Interviewer: The target is an ABC transporter permease from Chryseobacterium, possibly just one domain of it: MELKEENLINIHHFLPHREPMLMVDYILELTPEKVVTSFEIKADNIFVHNNQFVEAGLIEHSAQTSSSILGQSFFANPESNTKVIGFITNIKKIEIFGLPEAGNKIFSKASLISKYENICQIFCETFLDEKLLIRTEISLFIQEVK

The starting design is a 65-residue minibinder: DDEALARLYEDAEEAIETIREILDGTRDENGRISADLEFDPDPEAYEDDDFLYPHIVKSKVRLIN

The predicted pose of the binder on its target:
């Protein structure tokens, strides 16, 4: 499903995080196996040090982007009162090529590699314009919470 | 709640420093970081509100051999 500006998905329905802990602004594209997100890095963001969004911030943004794929099935069935969250078990093949700065708008693409039982493996890449900043394979353990 | 927010920022600073130290050890001559990380989230540390924390905060992290 391709999303236009006027049809933006409410990120609060796909992730449990809230400010100042939310590191994704918009879902721009969403299918059962892929998500594209955007995030504008504010100067007062918890992960900004010396005007840079640090490694931990890029990793958290990647994890939240990846986790939003999981929210599709939960929010596609509004009769469910069960919340689903992903815990990171590992992140493999991390490659960081650079850090963005406050004021930059970054974009992430995540795609589902595999899903088996309660474990999901997701490939995620984050860009500033055309520059690749980080590439990861994230493993999430899915747990329902009341 | 100002106290809860201050705690979050302290926990985030700890995570930031830990991850940077681990990842800096993997940096090659071109400045590129390349690593595999394992996280051990502490489910006993999670309260009703704590699962709203960023994924990497309140998780023990280590480099995978």
């Amino acid at each position: 499903m391709e999303l236009k500006e006027e049809n933006l998905i409410n990120i609060h329905h796909f992730l449990p995080h809230r400010e100042p802990m939310l590191m994704v602004d918009y879902i721009l594209e969403l299918t059962p196996e892929k998500v594209v997100t955007s995030f504008e890095i504010k100067a007062d963001n918890i992960f900004v040090h010396n005007n840079q969004f640090v490694e931990a911030g890029l990793i958290e943004h990647s994890a939240q982007t990846s986790s939003s794929i999981l929210g599709q099935s939960f929010f596609a069935n509004p009769e469910s009162n069960t919340k689903v969250i992903g815990f990171i078990t590992n992140i493999k093949k991390i490659e960081i090529f650079g850090l963005p700065e406050a004021g930059n708008k970054i974009f992430s693409k995540a795609s589902l590699i595999s899903k088996y039982e309660n474990i999901c493996q997701i490939f995620c890449e984050t860009f500033l314009d055309e520059k690749l900043l980080i590439r990861t394979e994230i493993s999430l353990f899915i747990q329902e919470v009341k | 709640d100002d106290e809860a927010l201050a705690r979050l920022y302290e926990d985030a600073e700890e995570a930031i420093e830990t991850i940077r130290e681990i990842l800096d050890g993997t940096r090659d001559e071109n400045g590129r970081i390349s690593a595999d990380l394992e996280f051990d989230p502490d489910p006993e540390a999670y309260e009703d509100d704590d699962f709203l924390y960023p994924h990497i905060v309140k998780s023990k992290v280590r480099l995978i051999n």

Where do they meet?

Designer: The binder's first helix lies across target Pro20, Met21, Ile46, Phe47, Val54 and Ala56. Its strand pairs with the target's backbone between Thr89 and Ile96, and a late loop reaches target His17 and Glu60. All structures and binding effects here are computed predictions, not measurements.

Interviewer: What happens with A35F and F39E?

Designer: They are predicted to be very harmful, leaving no reliable pose. Both sit in the binder's strand, where Ala35 pairs with target Ile94 and Phe39 rests against target Ile88 and Ile91. Glutamate probably suits those nonpolar neighbors poorly.

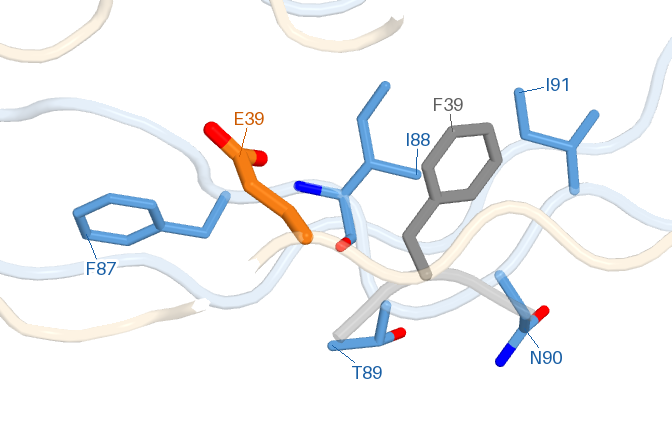
F39E overlaid on the earlier pose near target Ile88 and Ile91, with the old side chain gray, the new one orange and target residues blue. Here and below, any dashes link polar atoms that lie close in one sampled model; the description keeps to bonds found in a majority of the models.

Interviewer: And A35R with I56M?

Designer: The modelled interaction gets weaker. Arg35 loses the backbone bond to target Ile94, while Met56, in the loop, trades target Phe47 and Ala56 for Ile59. Looser strand pairing may be the cost.

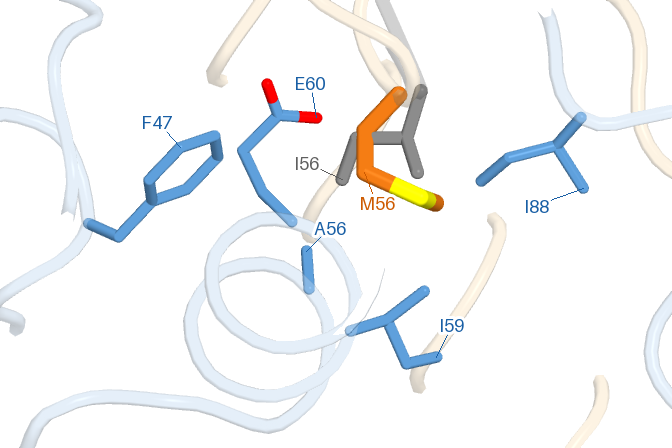
I56M among target Phe47, Ala56, Ile59 and Glu60.

Interviewer: What about I16K and L23R in the first helix?

Designer: That is computed to be strongly unfavorable, and the binder finds no dependable placement. Ile16 nestles among target Phe47, His49, Val54 and Ala56, where lysine would probably bury a charge. Leu23's contact with target Glu55 is also at stake.

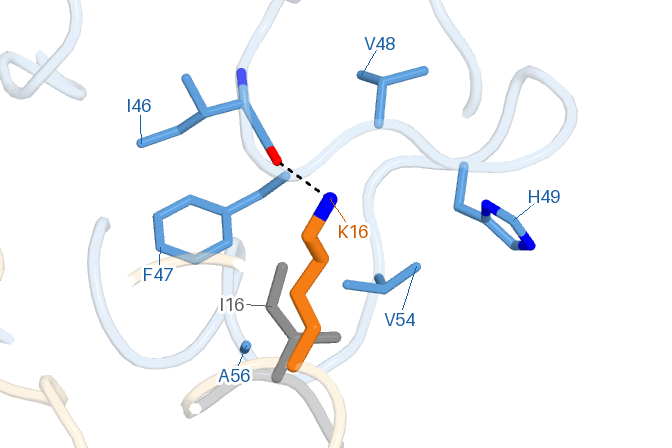
I16K beside target Phe47, His49, Val54 and Ala56.

Interviewer: How do R32I, H55M and I56M fare?

Designer: They are predicted to be helpful, and this becomes the working design. Ile32 keeps touching target Phe97, giving up a salt bridge to Glu95 but escaping the like charge of target Arg135. Met55 exchanges histidine's hydrogen bonds, including those to target Glu60 and Ser67, for contact with Met21. Met56 lies against target Ala56, Ile59 and Glu60. Nonpolar side chains may suit these loops, but no single mutation can take the credit.

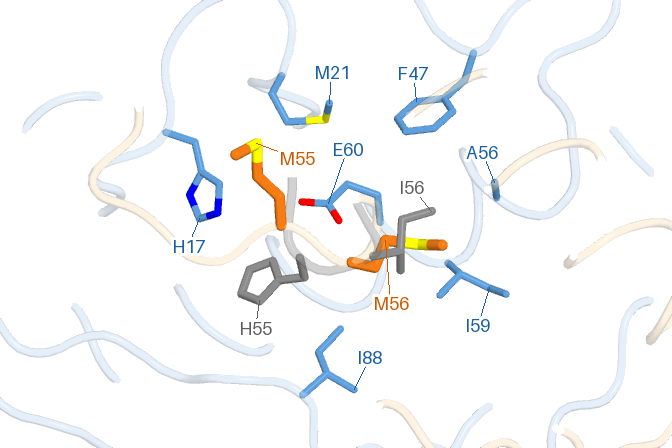
H55M and I56M near target His17, Met21, Ile59 and Glu60.

Interviewer: From there, L8F, A35Q and M55K?

Designer: The modelled interaction gets much weaker, with no trustworthy pose. Binder Leu8 covers target Pro20 and Met21, which Met55 also touches. Extra bulk or charge could disturb that nonpolar patch, and glutamine might upset the strand.

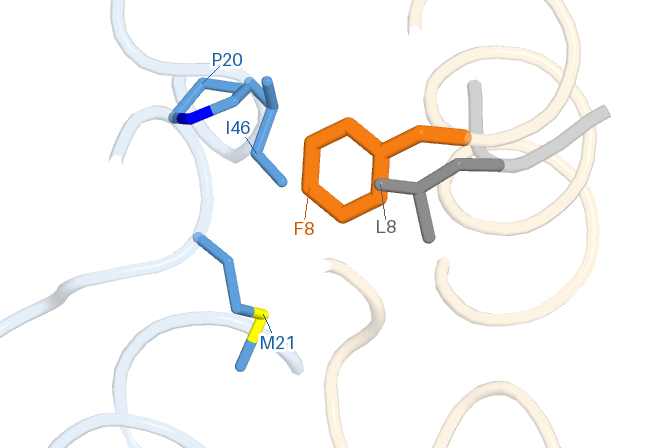
L8F by target Pro20, Met21 and Ile46.

Interviewer: Suppose the step is L8V, D48E and P54A.

Designer: It is computed to be unfavorable. Val8 retains leucine's partners, and binder position 48 has no lasting contact either way. Ala54 loses proline's backbone bond to target His17 and its fit against Ile85, Gly86 and Phe87, which may explain the decline.

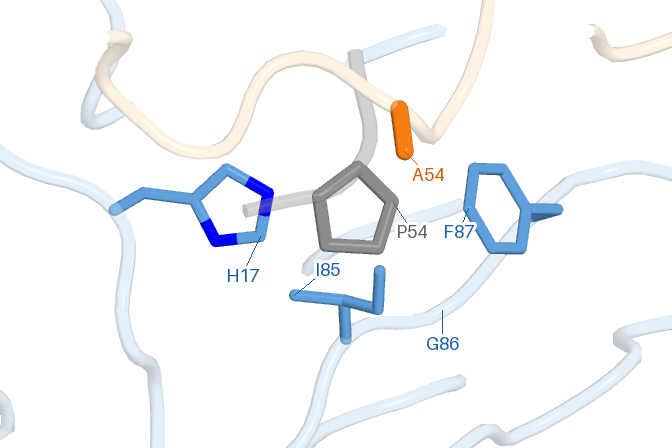
P54A near target His17, Ile85, Gly86 and Phe87.

Interviewer: What do I19A, L37F and E38N do?

Designer: They are predicted to be very harmful, and no convincing pose emerges. Binder Ile19 touches target Ala56, Leu37 pairs with target Ile91 and leans on Ile94, and Glu38 is peripheral. Shrinking one nonpolar side chain while enlarging another may spoil the fit.

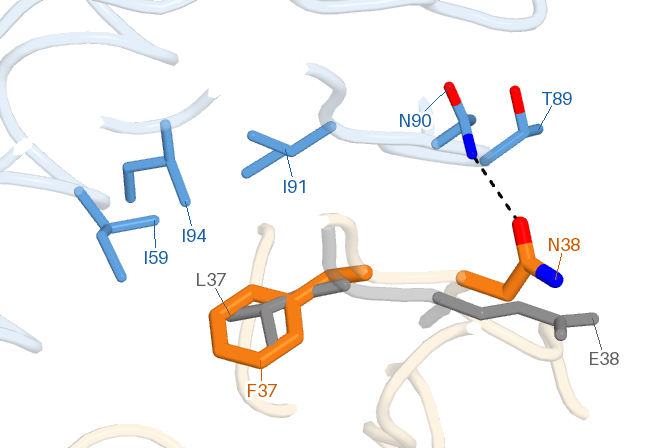
L37F and E38N along target Thr89, Asn90, Ile91 and Ile94.

Interviewer: And M55F with V57L?

Designer: The pair is predicted to be harmless but no improvement, so the working design stays. Phe55 reaches widely, to target His17, Glu60, Gln64, Phe87 and Ile88 among others. Leu57 loses valine's hold on target Met21 and Phe47, so gain and loss may cancel.

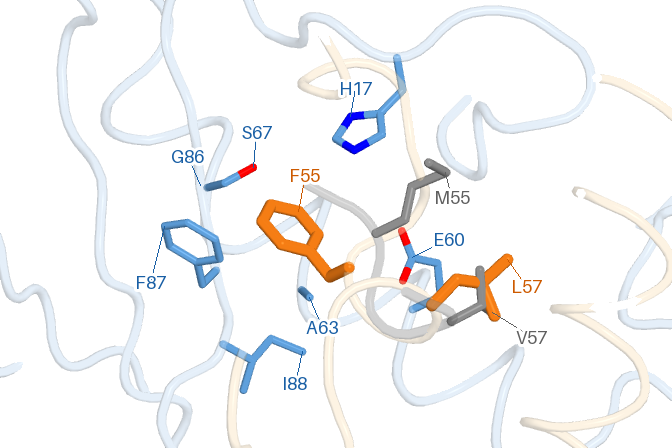
M55F and V57L with target His17, Glu60, Phe87 and Ile88.

Interviewer: What if M55F comes with I16V?

Designer: Then the modelled interaction gets weaker. Val16 keeps target Phe47, His49 and Val54, and Phe55 makes the same broad contacts. Binder Tyr53 slips off target Pro16, His17 and Arg18, but the contacts give no clear cause.

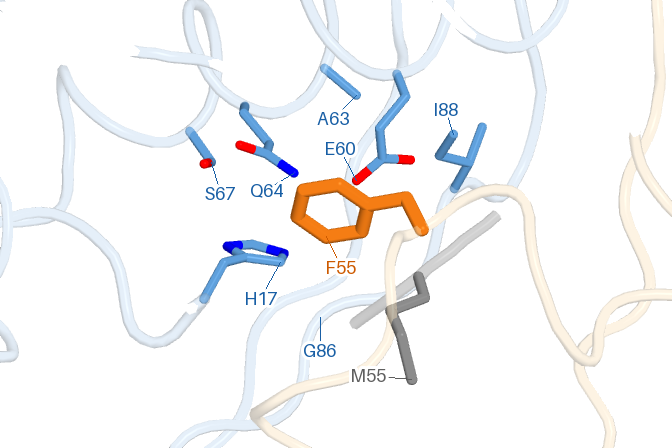
M55F among target His17, Glu60, Gln64 and Ser67.

Interviewer: How about L5A and V57A?

Designer: They are computed to be unfavorable. Binder Leu5 touches target Pro20, and Val57 touches target Met21 and Phe47. Neither alanine holds those contacts, presumably being too short.

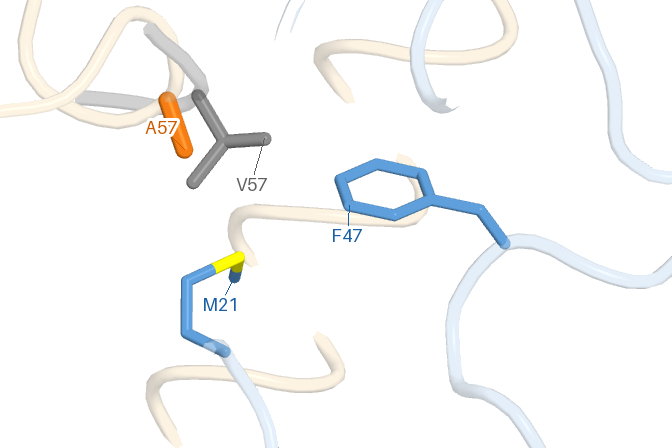
V57A beside target Met21 and Phe47.

Interviewer: And F39N with V57H?

Designer: The modelled interaction weakens sharply. Asn39 preserves the strand pairing and adds a hydrogen bond to target Ile88's backbone, but loses target Ile91. His57 leaves target Met21 and Phe47. The new bond apparently cannot make up for the lost nonpolar contact.

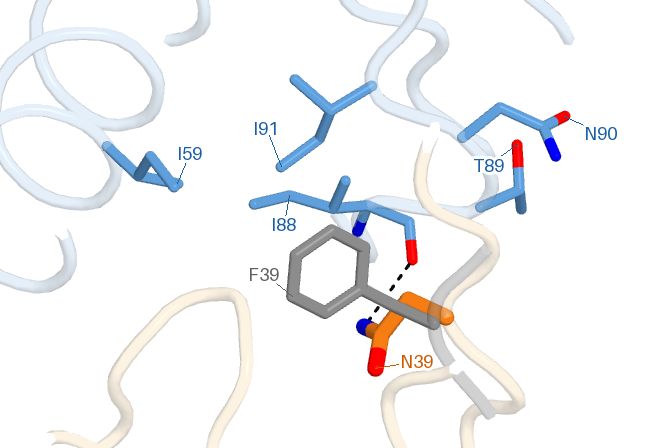
F39N along target Ile88, Thr89 and Ile91.

Interviewer: What comes of L23F, R27A and M56N?

Designer: They are predicted to be very harmful. Phe23 shifts from target Glu55 to Ile59, Ile94 and Ile96, and Ala27 loses only a glancing contact. Asn56 lets go of target Ala56, Ile59 and Glu60. A short polar side chain probably fills that space badly, though the mutations aren't separated.

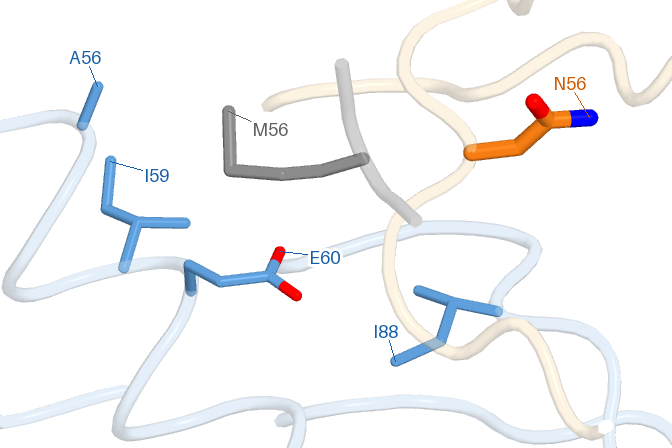
M56N near target Ala56, Ile59, Glu60 and Ile88.

Interviewer: Take R20A and D24S.

Designer: That step is computed to be unfavorable. Ser24 removes a like charge near target Glu55, but Ala20 sacrifices the salt bridge to it and contact with target Val54. Binder Arg27 picks up a bridge to Glu55, seemingly without compensating.

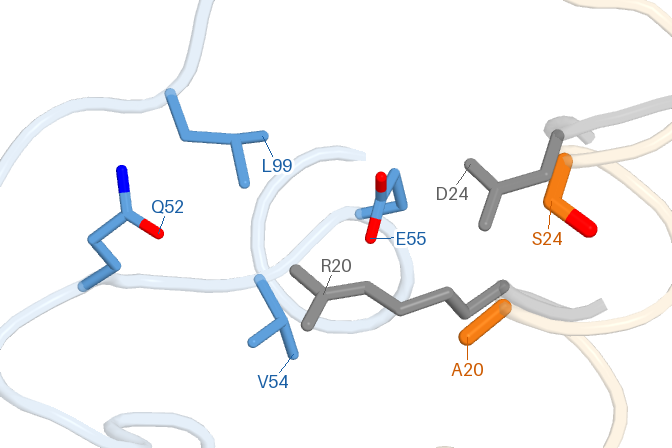
R20A and D24S by target Val54 and Glu55.

Interviewer: And Y9V, A35F and F39I?

Designer: The modelled interaction gets far weaker. Val9 loses target Pro20 and only grazes Ile46. Phe35 and Ile39 both stay paired with the target's strand, but binder Ile33 comes away from target Ile96. Lost contact on both helix and strand may be responsible.

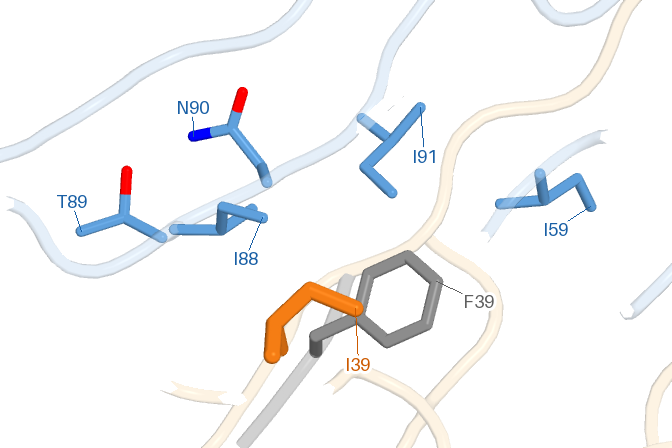
F39I against target Ile88, Thr89 and Ile91.

Interviewer: What about Y9V with Y53D?

Designer: They are computed to be strongly unfavorable. Val9 loses tyrosine's contacts with target Pro20 and Ile46. Binder Tyr53 covers target Pro16, His17 and Met21, whereas Asp53 hydrogen-bonds to His17 but sits close to target Glu60. Repulsion there probably adds to the loss of both rings.

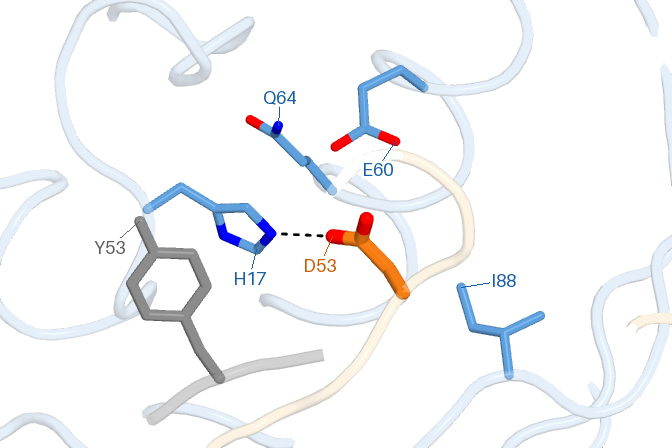
Y53D near target His17, Glu60 and Gln64, with the old binder overlaid on the new pose.

Interviewer: How do L8F and L52F turn out?

Designer: They are predicted to be harmful. Phe8 adds target Ile46 to leucine's partners, and Phe52 newly reaches target Pro16, His17 and Val84. Meanwhile binder Tyr53 and Pro54 lose bonds to target Arg18 and His17, so the added bulk may be displacing the loop.

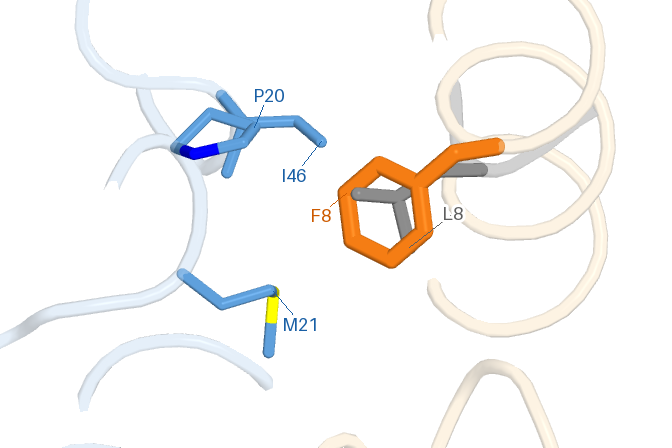
L8F against target Pro20, Met21 and Ile46.

Interviewer: And L8V with P41L?

Designer: The modelled interaction gets weaker. Leu41, just past the binder's strand, keeps target Phe87 and adds Phe141, but Val8 only brushes target Pro20 and Met21. Leucine may be the best size at position 8, though it never changes alone.

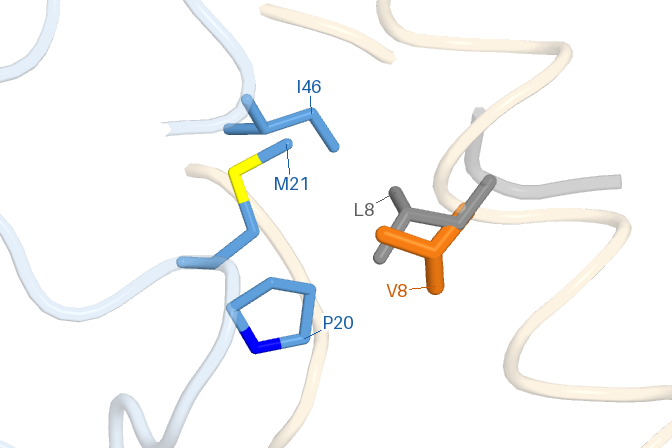
L8V near target Pro20, Met21 and Ile46.

Interviewer: What follows from I32M, A35R and E38D?

Designer: They are predicted to be very harmful. Yet Met32 still touches target Phe97, Arg35 still pairs with target Ile94, and Asp38 remains peripheral. Binder Tyr53 and Pro54 lose some contacts, as they do in milder steps, so the size of the drop is unexplained.

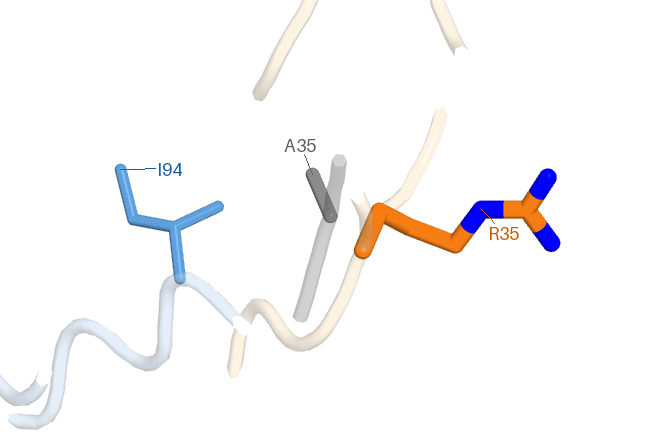
A35R beside target Ile94.

Interviewer: And I16V with P54S?

Designer: The modelled interaction gets stronger, making this the working design. Val16 keeps target Phe47, His49 and Val54. Ser54 leaves proline's partners to touch target Met21 and hydrogen-bond to Glu60, while binder Tyr53 moves onto target Ile85. The hydroxyl, which alanine lacks, may anchor a rearranged loop, but neither mutation is tested alone.

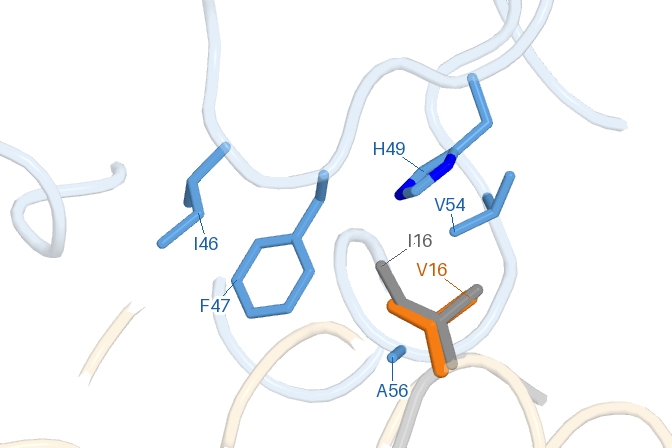
I16V among target Phe47, His49, Val54 and Ala56.

Interviewer: Which design is best overall?

Designer: That one, carrying I16V, R32I, P54S, H55M and I56M. Its modelled interaction is far stronger than the starting design's, and its interface is predicted with confidence: DDEALARLYEDAEEAVETIREILDGTRDENGIISADLEFDPDPEAYEDDDFLYSMMVKSKVRLIN

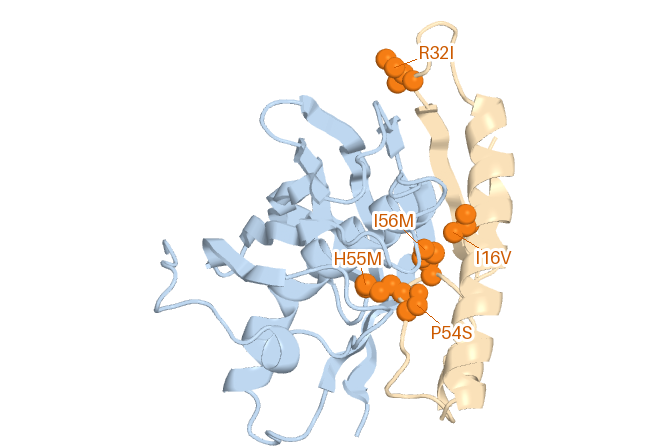
The final complex, with the target pale blue, the binder pale orange and side chains that differ from the start as orange spheres.

Interviewer: So what does this target want from a binder?

Designer: The predictions favor a largely nonpolar helix face: Leu5, Leu8 and Tyr9 over target Pro20, Met21 and Ile46, a branched nonpolar residue at binder position 16 against target Phe47, and Arg20 to pair with target Glu55. They favor a strand paired along target Thr89 to Ile96, with small Ala35 and nonpolar Ile33, Leu37 and Phe39, preceded by Ile32 against target Phe97. In the late loop, they favor aromatic Tyr53, Ser54 bonding to target Glu60, and nonpolar Met55, Met56 and Val57.

Since mutations always come in groups, the warnings are inferences. The predictions argue against charged or polar side chains at binder positions 16, 39 and 56, an acid near target Glu60, bulk at binder position 35, and trimming the side chains that cover target Pro20 and Met21. Extra contacts alone do not ensure stronger predicted binding.